# Side-chain preferences at a helical surface of a Phytophthora gag domain protein

The target is a retrotransposon gag domain-containing protein from Phytophthora, and the sequence studied may represent one domain of it. Its binding site is largely helical, with nonpolar surfaces bordered by charged side chains. The binder is a 70-residue minibinder whose two helices, joined by a loop, lie against this site.

Target sequence: MKFDTGAEDLPVDTNMSTGSPNTGATHVAREDCLHLADPEWEALQRLSTVIGEAAVATMLRTLSPTEQHGVALGFIMKEQRETAARATVSTPSTPRVESLKLHVNSYVGREGEPLLRWLVEVDTAITARRIVDPLSKVAFAMSCLGGRARSWAYGRRLTDPTCFSTYEVFKEELRQAFEPPQNEFRSRAEFLDLQQGKHDVHAYAQRARYLVSNIVTNPIDEATKVVTFMKGLKDGPVKTYLFREYPSTLESAITLAMQEEFSLRQAKLHVNVPLPMPRPTVKPTGGPEPMDLSSATAAG

Starting binder: NEELLLAAARFLAFPARFFISIEEEYEASSDDDDGGMTEEEYREQLLDAADFAEDAIDFIREQLRRQRRQ

Co-folded model of the target and the binder:
């Protein structure tokens, strides 16, 4: 409402727009856009039902005539695809021809997706297409994004209209957002494939702690840390014990593993020496003996 | 609100520039073999550009709806 109503005072398009013709500050007449063909103008009027008259009017006042043509064409093609899709269920992606030239796969930003290789492919395509305008280079690169990488780029641009002022700035921001630090990337790969091998449990546990300490941007959840640590243990009584106890955190798993290894080592020493002592009682779990079984069954 | 409208308008320039670059590349091509764009590549690029435009328009619509709720 224009305030509810309309148009008297200051609006710029005040909040409540009621008849579109009455909001003269935001109105753009057909006669002001004679550079657009009638189908293009009509497409922009349909677009205004999607994003609002004020947004379309703003677009018509701020974009060049060539850019306005491109927006109208894009919406027309979107509509044509929607009409075609109703016969075959929405087709989410374009059919892909194995083009001999400069095909660039979408980069979606999944962990491990090779960003730097993708950037080389985009660079090559920009050069081969002879795109020289800085913002047109960014537009091409953005068209090659998908998934959360596309959502990231759209959000950045919408909240800061001056971002991505050049293609080089765009590439750097994309790398900062999606390329993990090299040390963290290497540590994640090594941790997920970690094996005890010939090392004792203490050395194995310290390696696990070190690798996890390097993984800060996208932390691994505790359940995954625990499973990774346990499955990498050497087959034997320590591994069997941990899979029975199934601790909930990496630190608990390390504590139990070191305690069990120490107890096994002490039992071996006592077999070789006249027996003196009760069984090793380093707490094999975090709780008292009776409670250990309760915890295992109750907590899960 | 007015700042979001300006940002949305400037954002629509990106899919529009992609369409423009495709048109310019195709118009500069002959059907010779100096590495121009074929009609099939042109059609594929237009479909990619339509995907970009659709996603951009949908994103703007959602942002404008969120602003109105505020």
């Amino acid at each position: 409402m224009k305030f509810d109503t309309g148009a008297e005072d200051l609006p710029v398009d005040t909040n409540m727009s009621t008849g579109s013709p009455n909001t003269g500050a935001t109105h753009v007449a057909r006669e002001d856009c004679l550079h657009l063909a009638d189908p293009e103008w009509e497409a922009l009027q349909r677009l205004s039902t999607v994003i609002g008259e004020a947004a379309v009017a703003t677009m018509l006042r701020t974009l060049s005539p060539t850019e306005q043509h491109g927006v109208a064409l894009g919406f027309i093609m979107k509509e044509q695809r929607e009409t075609a899709a109703r016969a075959t269920v929405s087709t989410p992606s374009t059919p892909r021809v194995e083009s001999l030239k400069l095909h660039v796969n979408s980069y979606v930003g999944r962990e491990g997706e090779p960003l730097l290789r993708w950037l080389v492919e985009v660079d090559t395509a920009i050069t081969a297409r002879r795109i020289v305008d800085p913002l047109s280079k960014v537009a091409f690169a953005m068209s090659c994004l998908g998934g959360r990488a596309r959502s990231w780029a759209y959000g950045r641009r919408l909240t800061d209209p001056t971002c991505f002022s050049t293609y080089e700035v765009f590439k750097e921001e994309l790398r900062q957002a999606f390329e993990p630090p090299q040390n963290e990337f290497r540590s994640r790969a090594e941790f997920l494939d970690l094996q005890q091998g010939k090392h004792d449990v203490h050395a194995y546990a310290q390696r696990a702690r070190y690798l996890v300490s390097n993984i800060v941007t996208n932390p691994i959840d505790e359940a995954t840390k625990v499973v990774t640590f346990m499955k990498g243990l050497k087959d034997g009584p320590v591994k069997t014990y941990l899979f029975r106890e199934y601790p909930s955190t990496l630190e608990s798993a390390i504590t139990l593993a070191m305690q069990e290894e120490f107890s096994l080592r002490q039992a071996k020493l006592h077999v070789n020496v006249p027996l003196p002592m009760p069984r090793p009682t380093v707490k094999p779990t975090g709780g008292p003996e009776p409670m250990d079984l309760s915890s295992a069954t109750a907590a899960g | 609100n007015e700042e979001l409208l300006l940002a949305a308008a400037r954002f629509l320039a990106f899919p529009a520039r992609f369409f423009i670059s495709i048109e310019e590349e195709y118009e500069a091509s002959s059907d010779d073999d100096d590495g121009g764009m074929t009609e099939e590549e042109y059609r594929e690029q237009l479909l990619d550009a339509a995907d970009f435009a659709e996603d951009a328009i949908d994103f703007i619509r959602e942002q404008l709806r969120r602003q109105r709720r505020q």

All structures and outcomes here are computed, with each predicted complex judged at its interface, and none is measured. Each variant is built on and compared with the best design so far, called the reference. Mutated positions always belong to the binder.

## Helix 2 and the start of helix 1

The first variant combines D to E at position 48 with R to E at position 61, and the predicted verdict is strongly stabilizing for binding. Position 48 goes from no steady contact to grazing target R96, while position 61 rests against target V50 both before and after. Binder I57 also gains contact with target K78. These modest shifts do not explain so large a gain, and neither mutation can be credited alone. Both are carried forward in the new reference.

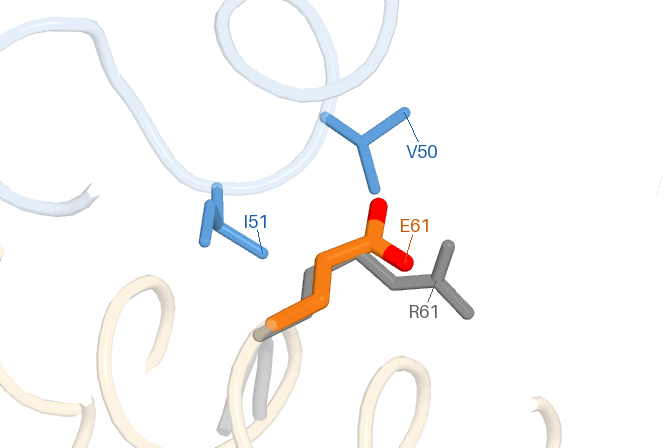
R to E at position 61 near target V50 and I51, with the old side chain in gray, the new one in orange and target residues in blue. These views use one predicted model apiece and draw its polar contacts as dashes; a bond that most other predictions lack is treated as absent in the text.

If A to V at position 7 and E to L at position 41 are applied, binding is predicted to go down. Valine keeps the alanine's contact with target L158 and adds P161, but leucine gives up the glutamate's contact with target L100 and only brushes R129. Binder F11, I57 and I60 also lose packing, suggesting a disturbance along both helices. The reference stands.

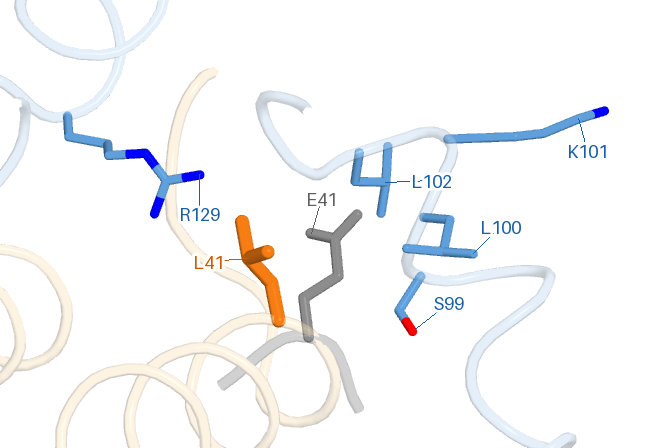
E to L at position 41, with target L100, K101 and R129.

## The middle of helix 1

With F to Y at position 14 and I to T at position 20 installed, the design is expected to prove a far inferior binder. Tyrosine retains the phenylalanine's contacts with target V138, A139, M142 and R157, adding a hydrogen bond to R157. Threonine keeps target T66 but loses E67. Burying a hydroxyl in mostly nonpolar surroundings may be costly, as may shrinking the isoleucine, and the pair is discarded.

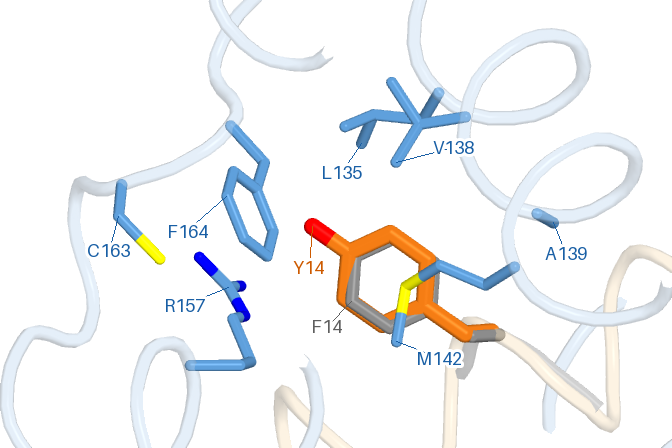
F to Y at position 14, with target L135, V138, A139, M142 and R157.

Pairing A to Q at position 7 with I to F at position 20 is computed to be strongly destabilizing for binding. In the reference, the alanine lies against target L158 and the isoleucine against T66 and E67. The variant cannot be placed reliably on the target, so its contacts are unknown. Either larger side chain might crowd a close approach between helices, and neither is kept.

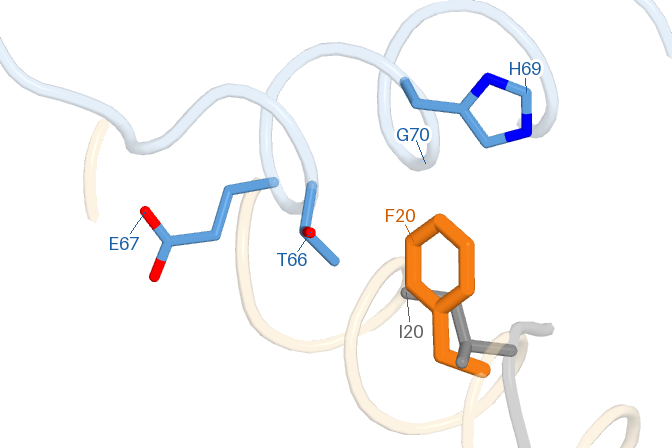
I to F at position 20, with target T66, E67, H69 and G70.

If F to E at position 18 is applied alone, predicted binding falls sharply. The phenylalanine rests on target F140 and S143, whereas the glutamate variant has no dependable binding arrangement. The likely reason is that a carboxylate cannot replace ring packing and is costly to remove from water. Phenylalanine stays.

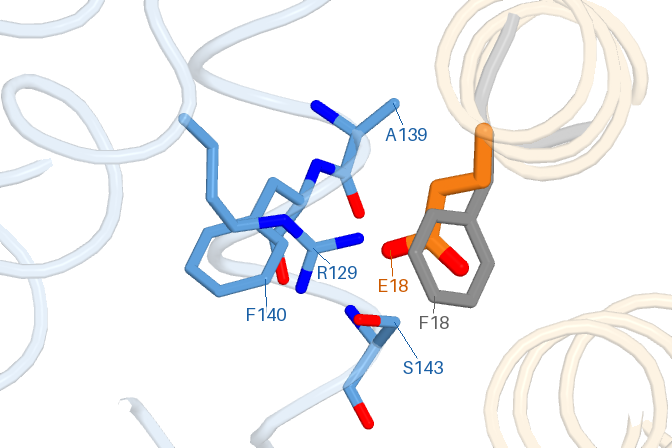
F to E at position 18, laid onto the earlier design's pose, with target A139, F140 and S143.

With F to E at position 14 and F to K at position 19, the design is predicted to be a much poorer binder. The original rings cover separate patches, F14 around target V138, A139 and M142, and F19 over target L73, G74 and M77. No trustworthy complex emerges once both are charged. Lost nonpolar burial is a plausible cause, although the two effects cannot be separated, and both rings are retained.

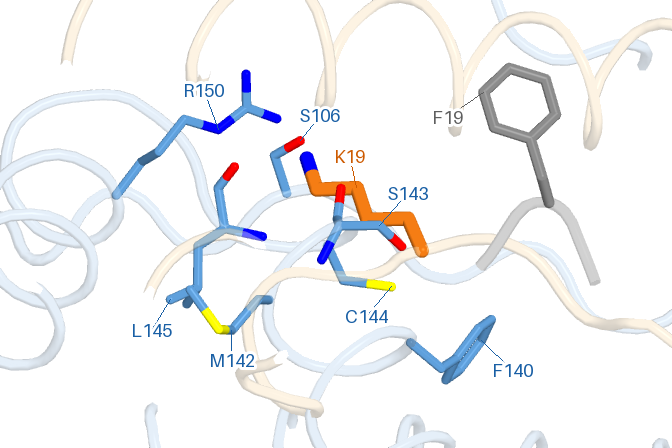
F to K at position 19, laid onto the earlier design's pose, with target F140, M142 and S143.

## Contacts around target K78 and E67

The combination of E to D at position 54 and F to W at position 59 is modelled as destabilizing for binding. The shorter acid exchanges a salt bridge with target R81 for one with K78 and remains near the like charge of E82. Tryptophan keeps the phenylalanine's contacts with target Y154 and L158 and adds S151, while binder I57 loses target K78. The added ring surface apparently brings no net benefit in this pairing, and the reference is unchanged.

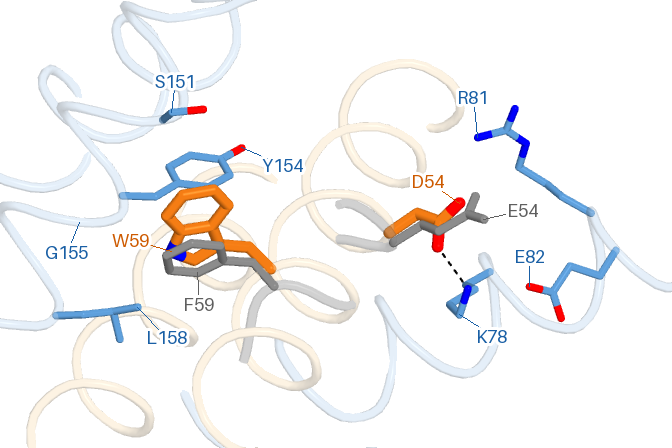
F to W at position 59 and E to D at position 54, with target K78, R81, E82, S151, Y154 and L158.

If R to Y at position 17 is applied, binding is expected to go up. Arginine lies along target E67, L135 and S136 and forms salt bridges with E67 and D133. Tyrosine keeps that packing and replaces the bridges with a hydrogen bond to E67 and a backbone hydrogen bond involving S136. A ring with a polar tip appears to suit this mixed surface, so positive charge seems dispensable here. This variant becomes the reference.

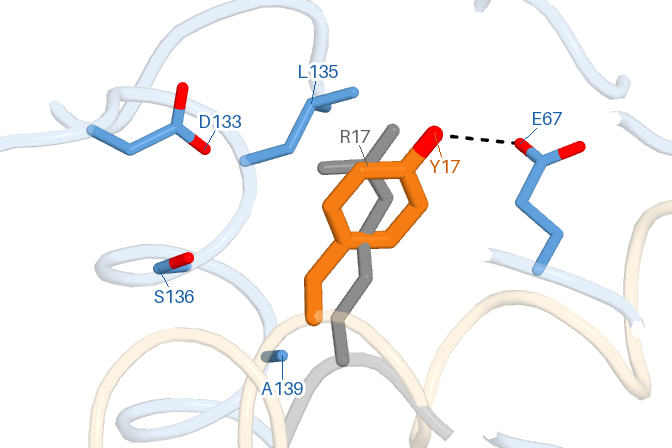
R to Y at position 17, with target E67, D133, L135 and S136.

With F to E at position 18 installed beside Y17, the design is predicted to prove a far inferior binder. The ring that covered target F140 and S143 is gone, and again no reliable pose is found. The same result in two backgrounds supports the inference that this patch needs nonpolar cover. The mutation is dropped.

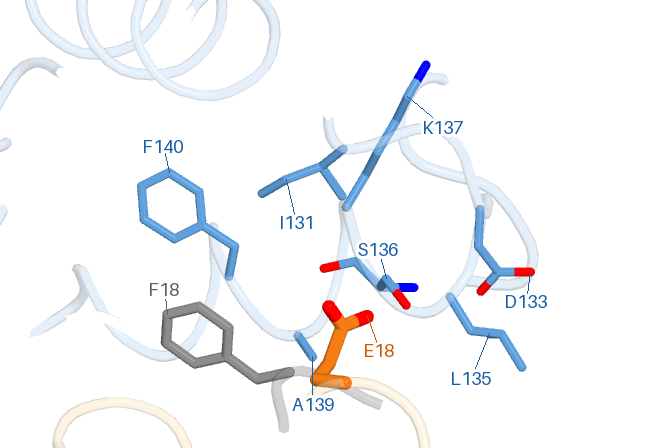
F to E at position 18, laid onto the earlier design's pose, with target S136, A139 and F140.

Y to R at position 17 together with A to F at position 53 gives a predicted verdict of stabilizing for binding. Arginine restores the salt bridges with target E67 and D133 in place of the tyrosine's hydrogen bonds. At position 53, alanine touched only target G74, whereas phenylalanine spreads across V71, G74, F75 and K78. Glycine has no side chain, which probably leaves a hollow for the ring to fill.

This variant differs from the first variant only at position 53 and outranks it, so that gain can be assigned to F53. The new reference carries R17 and F53, and tyrosine at position 17 remains untested alongside the new ring.

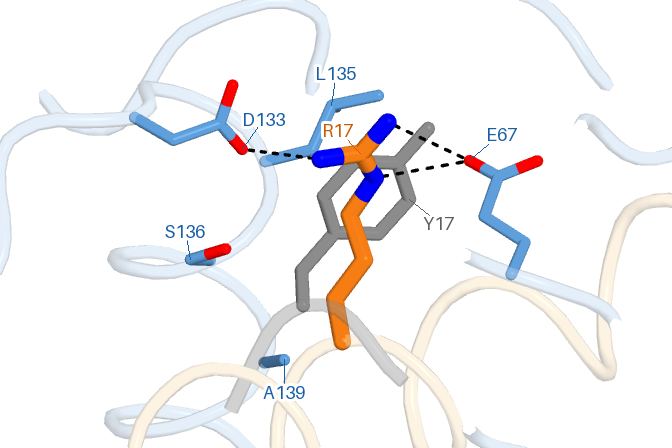
Y to R at position 17, with target E67, D133, L135 and S136.

If A to V at position 16 and F to L at position 19 are applied, modelled binding goes down. Valine touches the same target residues as alanine, namely E67, G70 and V71. Leucine keeps target M77 but loses the ring's reach to L73 and G74, and binder I20 loses target T66 and G70. Valine may hold the helices apart, or leucine may cover too little surface. Neither is adopted.

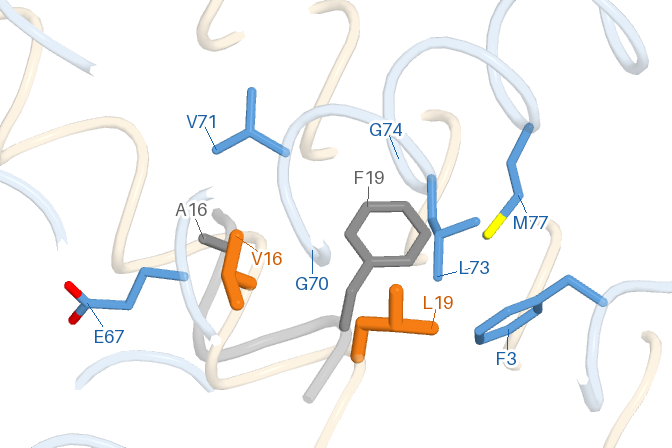
A to V at position 16 and F to L at position 19, with target E67, G70, V71, L73, G74 and M77.

With A to D at position 13 installed, the design is expected to be an inferior binder. Alanine only skims target L63 and E67. Aspartate forms a salt bridge with target R157 but also sits close to the negative E67, and binder L4, L5 and F53 lose some packing. Repulsion and these losses probably outweigh the new bridge, so alanine remains.

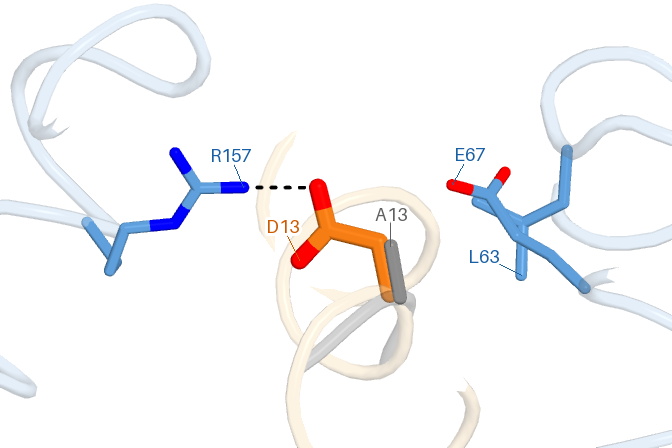
A to D at position 13, with target L63, E67 and R157.

Changing Q to R at position 45 and E to L at position 54 is computed to destabilize binding. Glutamine hydrogen-bonds to target R129, while arginine bonds to that residue's backbone and contacts I131. Leucine keeps the glutamate's packing on target K78 and removes the like charge near E82. These changes look harmless locally, but binder R17 loses its bridge to target D133, and binder F18 shifts from target S143 to S136. Such distant losses may explain the result, and the reference holds.

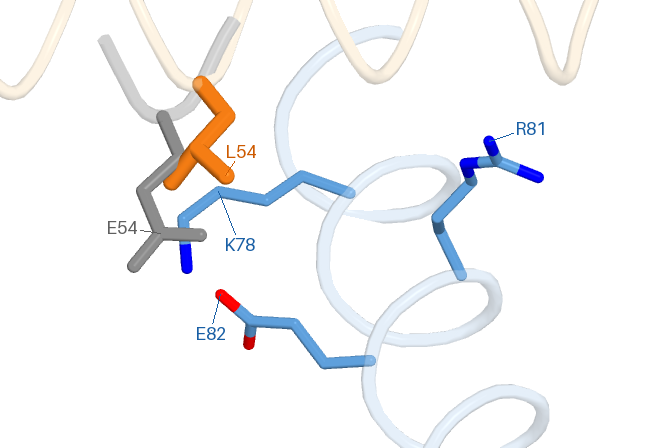
E to L at position 54, with target K78, R81 and E82.

## The binder loop and the contacts with target F140 and I51

If D to F at position 34 is applied, binding is predicted to stay essentially flat. Neither side chain makes steady contact with the target from this loop position. A nonpolar ring presumably adds little without a surface to rest on, and the aspartate is kept.

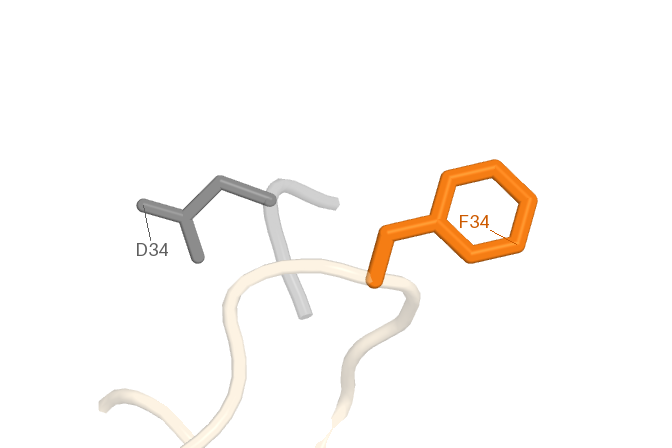
D to F at position 34, with the old binder laid onto the new pose and no target residue near enough to draw.

With F to Y at position 18 and L to T at position 64 installed, the design is predicted to prove an inferior binder. Tyrosine preserves the phenylalanine's contacts with target F140 and S143 and adds A139. Threonine loses the leucine's hold on target I51, and binder D55 no longer hydrogen-bonds to target Y154. Lost packing at the end of helix 2 is a reasonable explanation, though the added hydroxyl at position 18 may contribute. Neither mutation is kept.

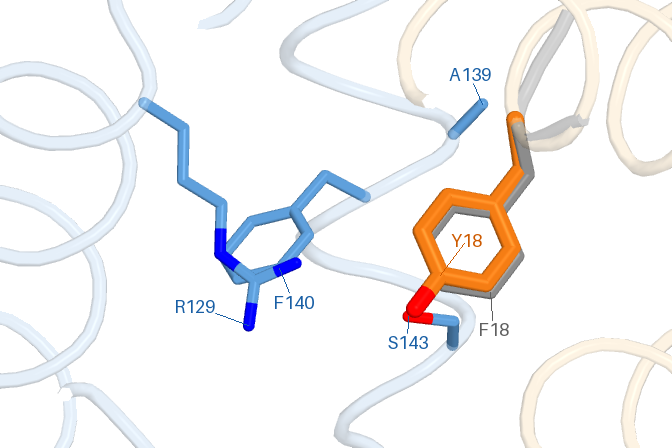
F to Y at position 18, with target R129, A139, F140 and S143.

## The interface as a whole

The best design carries D to E at position 48, A to F at position 53 and R to E at position 61. Its interface is modelled with confidence, and its predicted binding is far better than that of the starting binder.

Final binder: NEELLLAAARFLAFPARFFISIEEEYEASSDDDDGGMTEEEYREQLLEAADFFEDAIDFIEEQLRRQRRQ

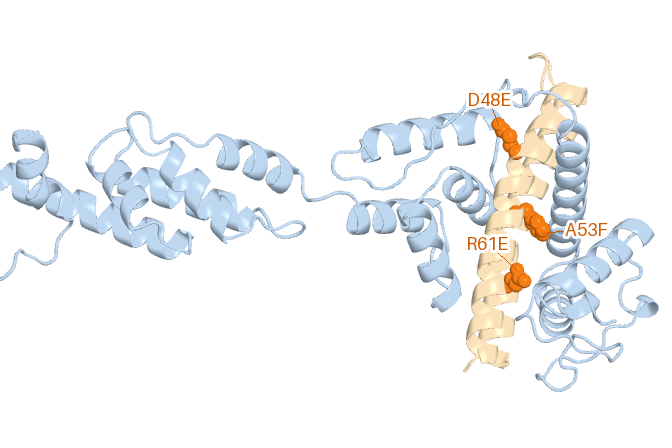
The whole final complex, with the target in pale blue, the binder in pale orange and side chains that differ from the start as orange spheres.

The predictions favor an aromatic core spread over two target surfaces. Binder F14, F18 and F52 cover the stretch from target L135 to S143, with F11 and F59 against target Y154. Binder F19 and F53 cover the helix around target G74. Support is clearest for the rings at positions 18 and 53, whose effects can be isolated. Paired mutations give weaker grounds for keeping small alanines at positions 7 and 16 and branched nonpolar side chains at 20 and 64.

Around this core, the favored design places acids at positions 25, 51 and 55 opposite target R129, R81 and R150. Position 17 suits a large side chain with a polar tip, tyrosine outranking arginine in the only direct comparison. The glutamates at 48 and 61 are favored as a pair, for unclear reasons.

The predictions argue against charging the core aromatic positions, placing an acid at position 13 beside target E67, or accepting a new local contact at the expense of packing elsewhere. They offer no reward for nonpolar bulk at loop position 34, where it does not reach the target.